The target is an HTH LytTR-type domain-containing protein from Spirosomataceae.

Target sequence: MAMKTPKVLQQIAGIAKILFIEADQNYSVFHLSNGRRLVSGYTLKFHVQYLDEQQFFRMNRSLLVSWEFVSEVNFLKDNGIAVLKNDRRIRIPRRRLKAFQKEYNGKTN

Starting minibinder: SLEELGHQLKDNAAQVKYYLRRVQDNPNDKVVLKEFIVEAKRVKKSLAELLKEVEAVDEDSKEKKELLKKIKALQKFTEKTLKEGEAKQ

In silico complex, binder last:
């Protein structure tokens, strides 16, 4: 059953861009372009269904990142490394690597 | 609906508790403390608005009474922690 867009996402719309969202136990921490962190009492999985899946990539179970916030990508045999604009390095596990490469190539072409 | 208002309460609780945890984890960081004070004040205002919205629901239910009680408890928690934070500035 689809619910209304969560209030936290409504608050962000038109004010700031989402750079990345981190899972913190059962909560989601939204890191915004205006420097604020907005915390939702709901999981990352809950929020993903309301986001434009072409704008974001699920790096792992705890991290969803805007493609605009990715600065560099390195592909290895069994994994990948995404470097974010805040210099954070994220390992992309094997099970997500094919999707990551396909979506990354779509963004750079 | 009371369900949607309950979701807002859960988000407000998460917001103030997250920033409070950052203060506790970084007790000498004045930027972290200032961020908490700003966000706790926002939560304080949001809770006052939320309380009014729940009170306005034309319903006399156990769910409404429980939600009002939870909102008031979080208001008290937020006020206490905000005052403690301001005293550390």
């Amino acid at each position: 059953m689809a619910m209304k867009t969560p209030k936290v996402l409504q608050q962000i719309a038109g004010i700031a861009k989402i750079l990345f969202i981190e899972a913190d136990q059962n909560y989601s921490v939204f890191h915004l372009s205006n420097g604020r962190r907005l915390v939702s009492g709901y999981t990352l999985k809950f929020h993903v269904q309301y986001l434009d899946e072409q704008q974001f990539f699920r790096m792992n179970r705890s991290l969803l990142v805007s493609w605009e916030f990715v600065s560099e990508v390195n592909f290895l045999k069994d994994n990948g490394i995404a470097v974010l604009k805040n210099d954070r390095r994220i390992r992309i596990p094997r099970r997500r690597l094919k999707a990551f490469q396909k979506e990354y190539n779509g963004k750079t072409n | 609906s009371l369900e949607e208002l309950g979701h807002q309460l859960k988000d407000n609780a998460a917001q103030v508790k997250y920033y409070l945890r950052r203060v506790q984890d970084n007790p000498n960081d004045k930027v972290v403390l200032k961020e908490f004070i700003v966000e706790a004040k926002r939560v304080k205002k949001s809770l006052a608005e939320l309380l009014k919205e729940v009170e306005a629901v034309d319903e006399d239910s156990k769910e409404k009474k429980e939600l009002l009680k939870k909102i008031k408890a979080l208001q008290k928690f937020t006020e206490k922690t905000l005052k403690e934070g301001e005293a550390k500035q």

Every structure and binding effect described here is computed rather than measured.

The first candidate swaps Asp11 to Asn and Tyr19 to Phe in the binder's first helix, and predicted binding goes up. Asn11 keeps the hydrogen bonds to target Ser40 and the Gly41 backbone, and nestles against Ser40. Phe19 gives up a hydrogen bond to the target's Arg37 backbone but still lies against that residue, so the hydroxyl seems dispensable. Both swaps enter the parent sequence, the best design so far.

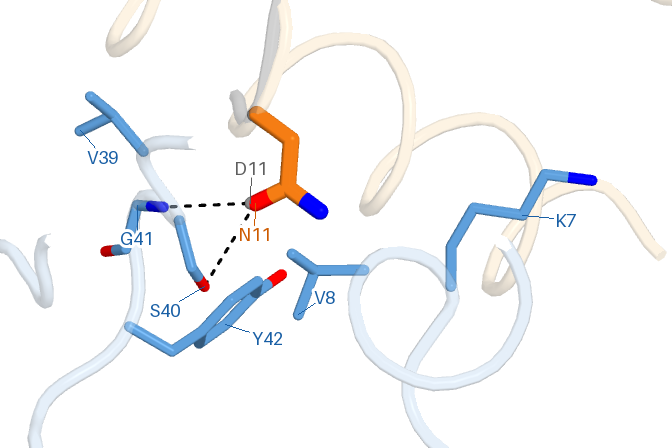
Asp11 to Asn near target Ser40 and Gly41, with the old side chain gray, the new one orange and target residues blue. Only one of the repeated predictions is pictured each time, with dashes for its possible hydrogen bonds; the text counts only contacts that most of the models share.

Asn11 to Asp with Gln15 to Arg yields a much looser predicted binder. Asp11 makes the same contacts as Asn. Gln15, however, hydrogen-bonds to the backbone of target Arg37 and Val39, whereas Arg15 only rests against Val39. An amide can both donate and accept hydrogen bonds along a strand edge, which arginine cannot do.

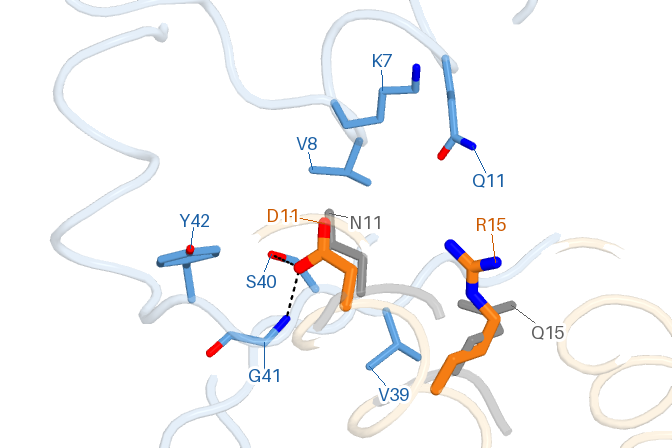
Asn11 to Asp and Gln15 to Arg, with target Val39, Ser40 and Gly41.

Paired instead with Val32 to Ala, Asn11 to Asp is predicted to be about neutral, and the parent sequence stays. Binder position 32, in the second helix, has no steady target contact either way, and Asp11 again preserves the hydrogen bonds. This points to Arg15 as the previous candidate's problem.

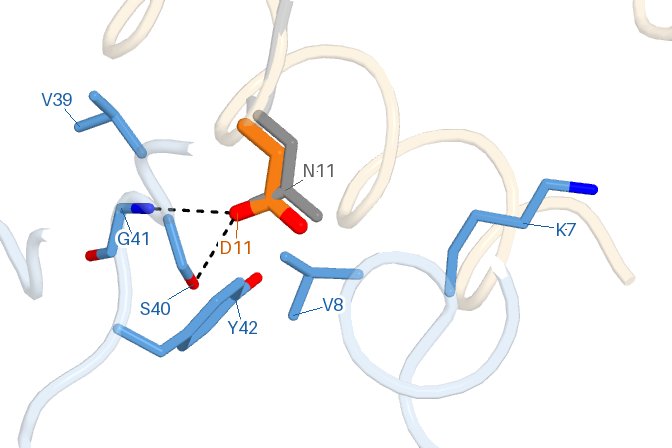
Asn11 to Asp beside target Ser40 and Gly41.

Judged against the parent sequence, His7 to Phe with Gln15 to Phe confers greatly diminished predicted binding. The model cannot place this binder reliably. Phenylalanine can replace neither the hydrogen bond from His7 to target Tyr42 nor those from Gln15 to the target strand, a plausible cause.

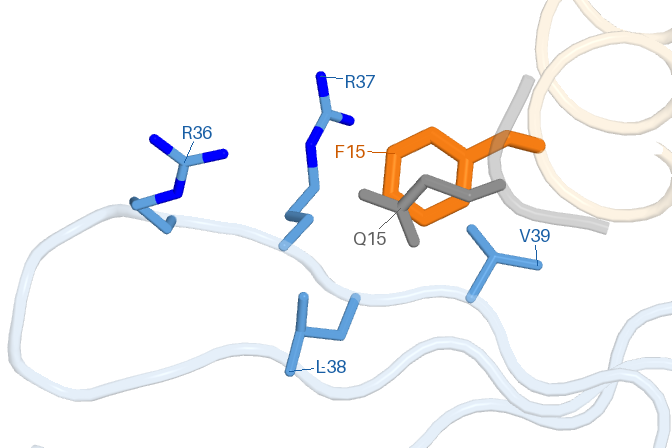
Gln15 to Phe beside target Arg37, Leu38 and Val39.

With Glu4 to Asp and Lys10 to Arg, predicted binding rises. Asp4 retains the salt bridge to target Lys4. Arg10 lies against target Gly41 and Tyr42 as lysine does, but adds a hydrogen bond to the Gly41 backbone. That bond may explain the gain, though the swaps are not tested separately. Both are carried forward.

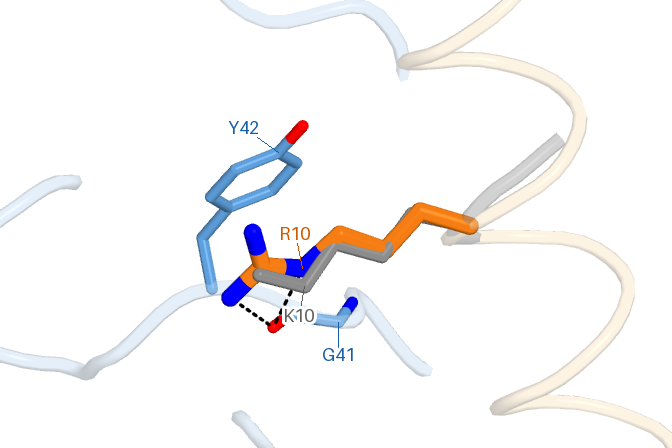
Lys10 to Arg at target Gly41 and Tyr42.

Arg10 to Asn and Ala14 to Tyr, applied together, give a far weaker binder in the prediction, with no dependable docking. Asparagine is probably too short to replace arginine's reach to target Gly41. Ala14 sits against target Tyr27 and Val39, where a large ring may not fit.

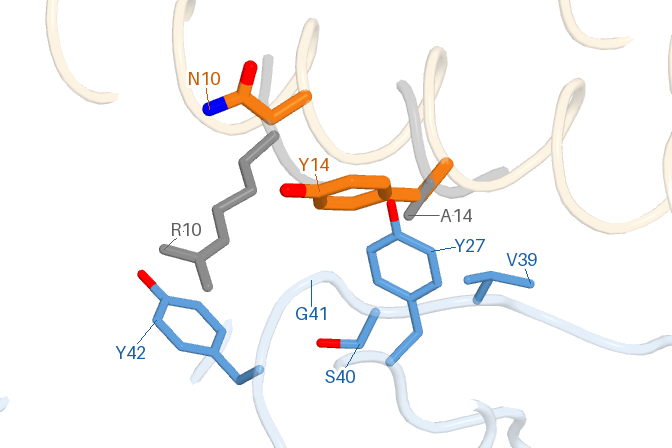
Ala14 to Tyr and Arg10 to Asn, with target Tyr27, Val39, Gly41 and Tyr42.

Applied to this binder, His7 to Trp with Arg10 to Val is predicted to be detrimental. Trp7 touches target Tyr42 and Phe46 but loses the hydrogen bond to Tyr42, while Val10 only grazes target Gly41. The added nonpolar contact apparently does not repay the lost polar bonds at this loop.

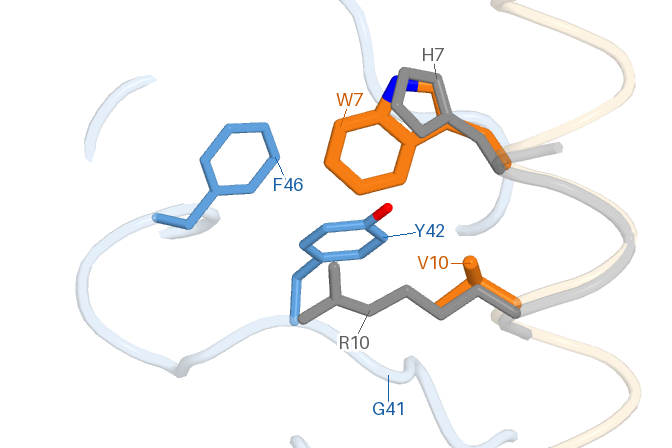
His7 to Trp and Arg10 to Val, with target Gly41, Tyr42 and Phe46.

Compared with the parent sequence, His7 to Asn, Arg21 to Ser, Glu35 to Val and Glu39 to Leu confer much poorer predicted binding. No trustworthy complex emerges. The swaps remove the side chains that form salt bridges from Arg21 to target Asp24, Glu35 to target Arg37 and Glu39 to target Arg36. Lost charge pairing is a likely contributor, but no single swap can be blamed.

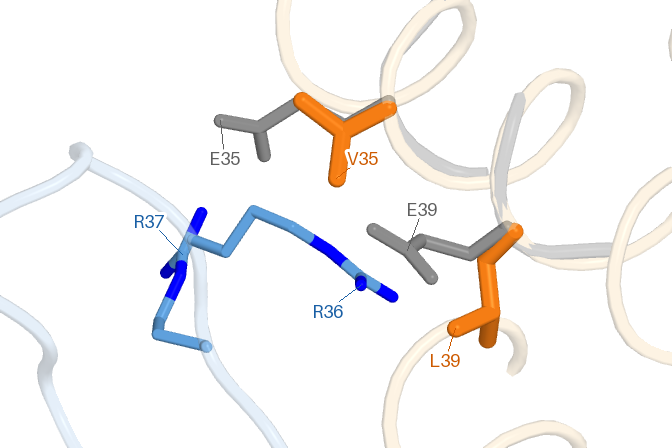
Glu35 to Val and Glu39 to Leu near target Arg36 and Arg37, with the variant laid onto the earlier pose.

When Gln8 to Trp, Tyr18 to Trp, Glu39 to Asp and Arg42 to Trp are combined, predicted binding falls sharply. Trp18 hydrogen-bonds to target Asp24 and spreads onto Tyr27 and Arg37, and the other tryptophans also touch the target. Yet the shorter Asp39 loses the bridge to target Arg36, and Ala14 leaves target Val39. The bulky rings may disturb the close fit.

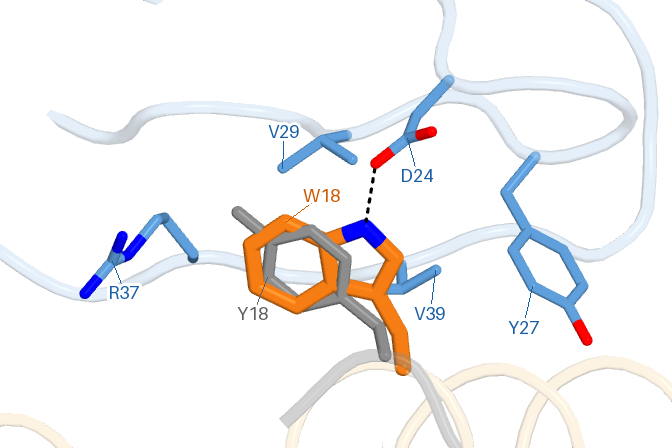
Tyr18 to Trp among target Asp24, Tyr27, Val29, Arg37 and Val39.

The set His7 to Trp, Asn11 to His, Glu35 to Trp and Arg42 to Trp yields a much looser modelled binder, in a shifted position. Trp7 and His11 leave target Tyr42 and Gly41 for the region around target Gln11. Trp35 trades a salt bridge with target Arg37 for simple contact, and Asp4 loses target Lys4. The new contacts seem poor substitutes.

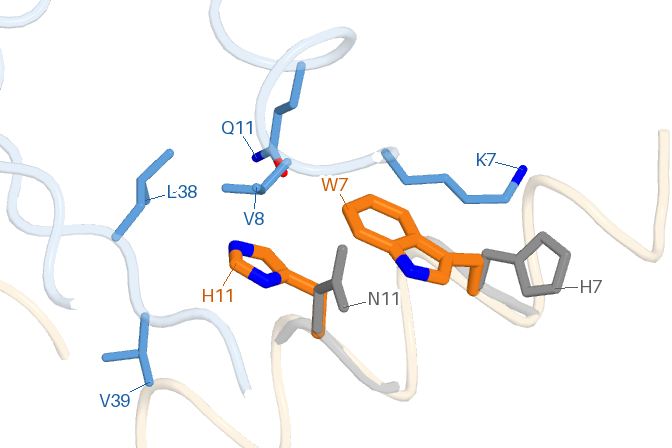
Asn11 to His and His7 to Trp near target Lys7, Val8, Gln11 and Leu38, with the old binder laid onto the new pose.

Together, Ser1 to Ala, Asp4 to Phe, Asn11 to Phe and Phe19 to His are predicted to be very harmful. His19 gains a hydrogen bond to the target's Arg37 backbone, but Phe4 cannot pair with target Lys4. Phe11 abandons the Gly41 bond to lie among target Lys7, Val8, Gln11 and Leu38. Binder His7, Arg10 and Ala14 also lose contacts, suggesting that the ring crowds the helix away.

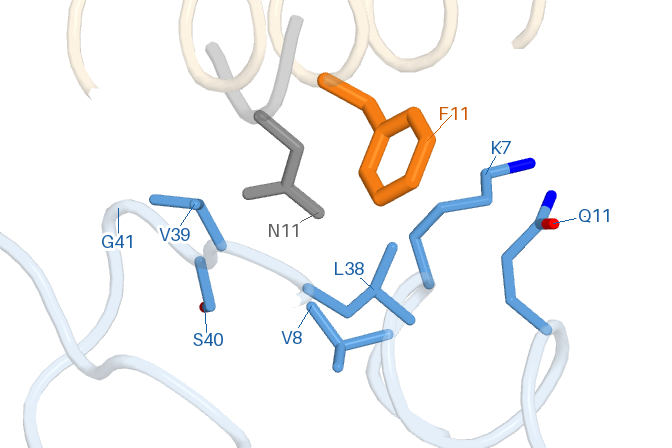
Asn11 to Phe, with target Lys7, Val8, Gln11, Leu38 and Gly41.

Against the parent sequence, Arg10 to Thr with Tyr18 to His confers far weaker predicted binding. Thr10 still touches target Gly41 and Tyr42, without the backbone hydrogen bond. His18 bonds to target Asp24 and stays against Val29 and Val39, though a smaller, more polar ring may suit those valines less. The bridge from Glu35 to target Arg37 also disappears.

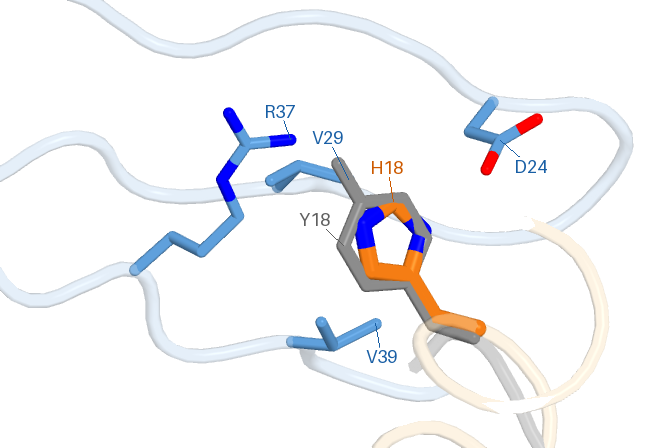
Tyr18 to His beside target Asp24, Val29 and Val39.

With Gln15 to Leu and Phe19 to Glu, predicted binding drops steeply. Glu19 forms a salt bridge with target Arg37, but Leu15 can only lean on the target strand, without hydrogen bonds. The binder shifts, and its Asp4 and His7 lose their bonds too. This again suggests that Gln15 holds the helix in register.

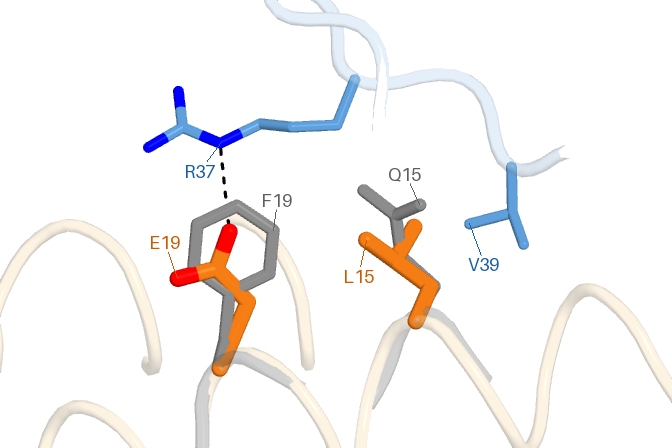
Gln15 to Leu and Phe19 to Glu at target Arg37 and Val39, with the old binder laid onto the new pose.

Swapping Asp4 to Gln and Glu39 to Gln produces a much weaker predicted binder. Neutralizing these acids removes the salt bridges to target Lys4 and Arg36. Gln15 also loses its bond to the target's Arg37 backbone, so the peripheral charges may help seat the center of the interface.

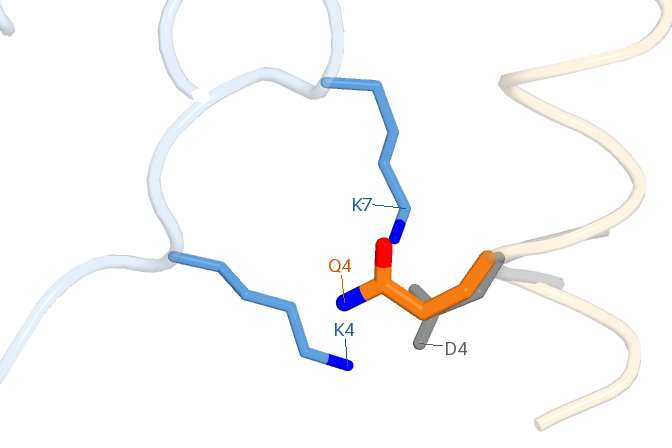
Asp4 to Gln near target Lys4 and Lys7.

In this binder, Tyr18 to Arg with Arg42 to Lys is predicted to be strongly detrimental, and the docking becomes uncertain. Position 42 stays positive near target Arg36. The more drastic change, and the likelier cause, replaces the ring covering target Val29 and Val39 with a flexible, charged chain.

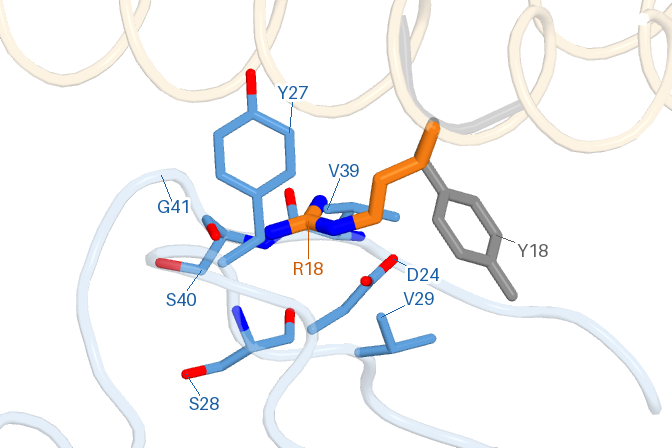
Tyr18 to Arg near target Asp24, Val29 and Val39, with the variant laid onto the earlier pose.

Judged against the parent sequence, Gln8 to Asp, Asn11 to Thr, Phe19 to Trp and Arg21 to Ser confer much reduced predicted binding. Asp8 gains a salt bridge to target Lys7, while Thr11 and Trp19 keep their predecessors' contacts. Ser21, however, loses both the bridge to target Asp24 and the hydrogen bond to target Gln25, and Gln15 loses part of its hold. These losses probably outweigh the new bridge.

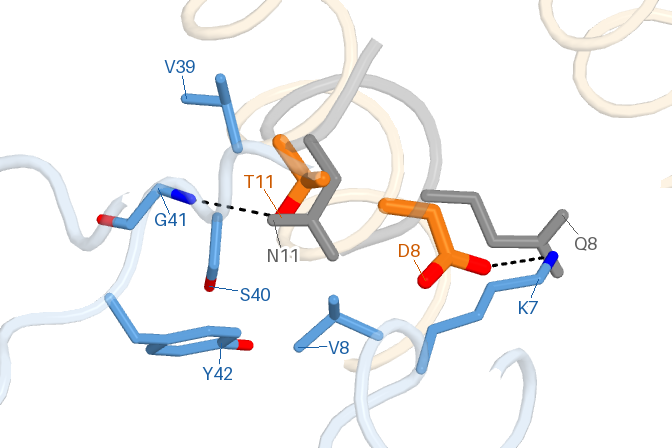
Asn11 to Thr and Gln8 to Asp, with target Lys7, Ser40 and Gly41.

With Gln8 to Asp, Leu20 to Phe, Arg22 to Glu and Glu35 to Thr, predicted binding goes up. Asp8 again bridges to target Lys7. Glu22 replaces a positive charge beside target Arg37 with a salt bridge, taking over the pairing that Thr35 gives up. Position 20 has no steady target contact before or after. Better charge matching is the likely explanation, and all four swaps join the parent sequence.

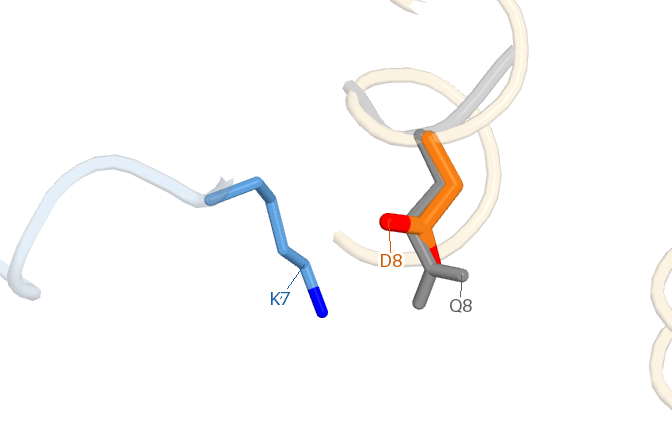
Gln8 to Asp beside target Lys7.

Asp8 to Gln, Ala14 to Ile, Lys17 to Leu and Phe19 to Gln yield a far looser predicted binder that cannot be docked with confidence. The acid paired with target Lys7 and the ring against target Arg37 are both gone. Branched Ile14 may also crowd target Tyr27 and Val39, although its effect is not isolated.

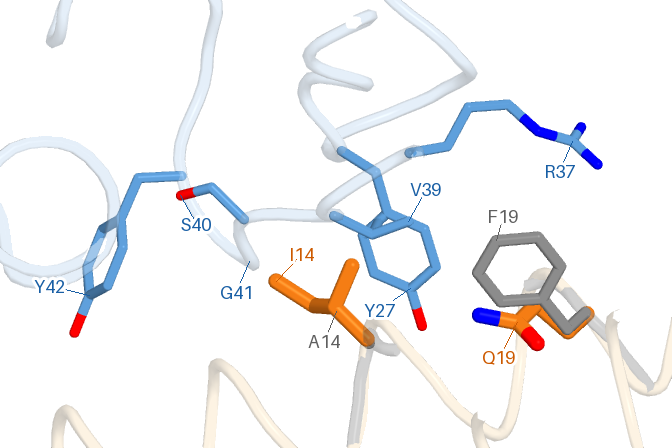
Ala14 to Ile and Phe19 to Gln near target Tyr27, Arg37 and Val39, with the variant laid onto the earlier pose.

The best design overall is the candidate that introduces Asp8, Phe20, Glu22 and Thr35, on top of Asp4, Arg10, Asn11 and Phe19. It has a confidently modelled interface and is predicted to bind far better than the starting minibinder.

Final sequence: SLEDLGHDLRNNAAQVKYFFREVQDNPNDKVVLKTFIVEAKRVKKSLAELLKEVEAVDEDSKEKKELLKKIKALQKFTEKTLKEGEAKQ

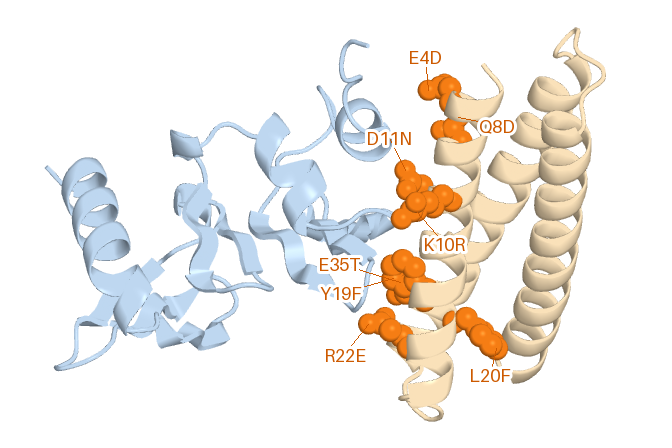
The final complex, with the target pale blue, the binder pale orange and side chains that differ from the start as orange spheres.

For this target, the predictions favor a helix that hydrogen-bonds to the exposed backbone from Arg37 to Gly41. On the binder, that means glutamine at 15, asparagine or aspartate at 11 and arginine at 10, with histidine at 7 bonding to target Tyr42. They also favor a small alanine at 14 against target Tyr27 and Val39, tyrosine at 18 over target Val29 and Val39, and phenylalanine at 19 against target Arg37.

Around this core, the predictions favor complementary charges: binder acids at 4 and 8 for target Lys4 and Lys7, glutamates at 22 and 39 for target Arg37 and Arg36, and arginine at 21 for target Asp24. Although most swaps are tested only in groups, the pattern argues against replacing Gln15, enlarging Ala14, shortening Arg10, removing a salt bridge without a substitute, or trading polar bonds for bulky rings.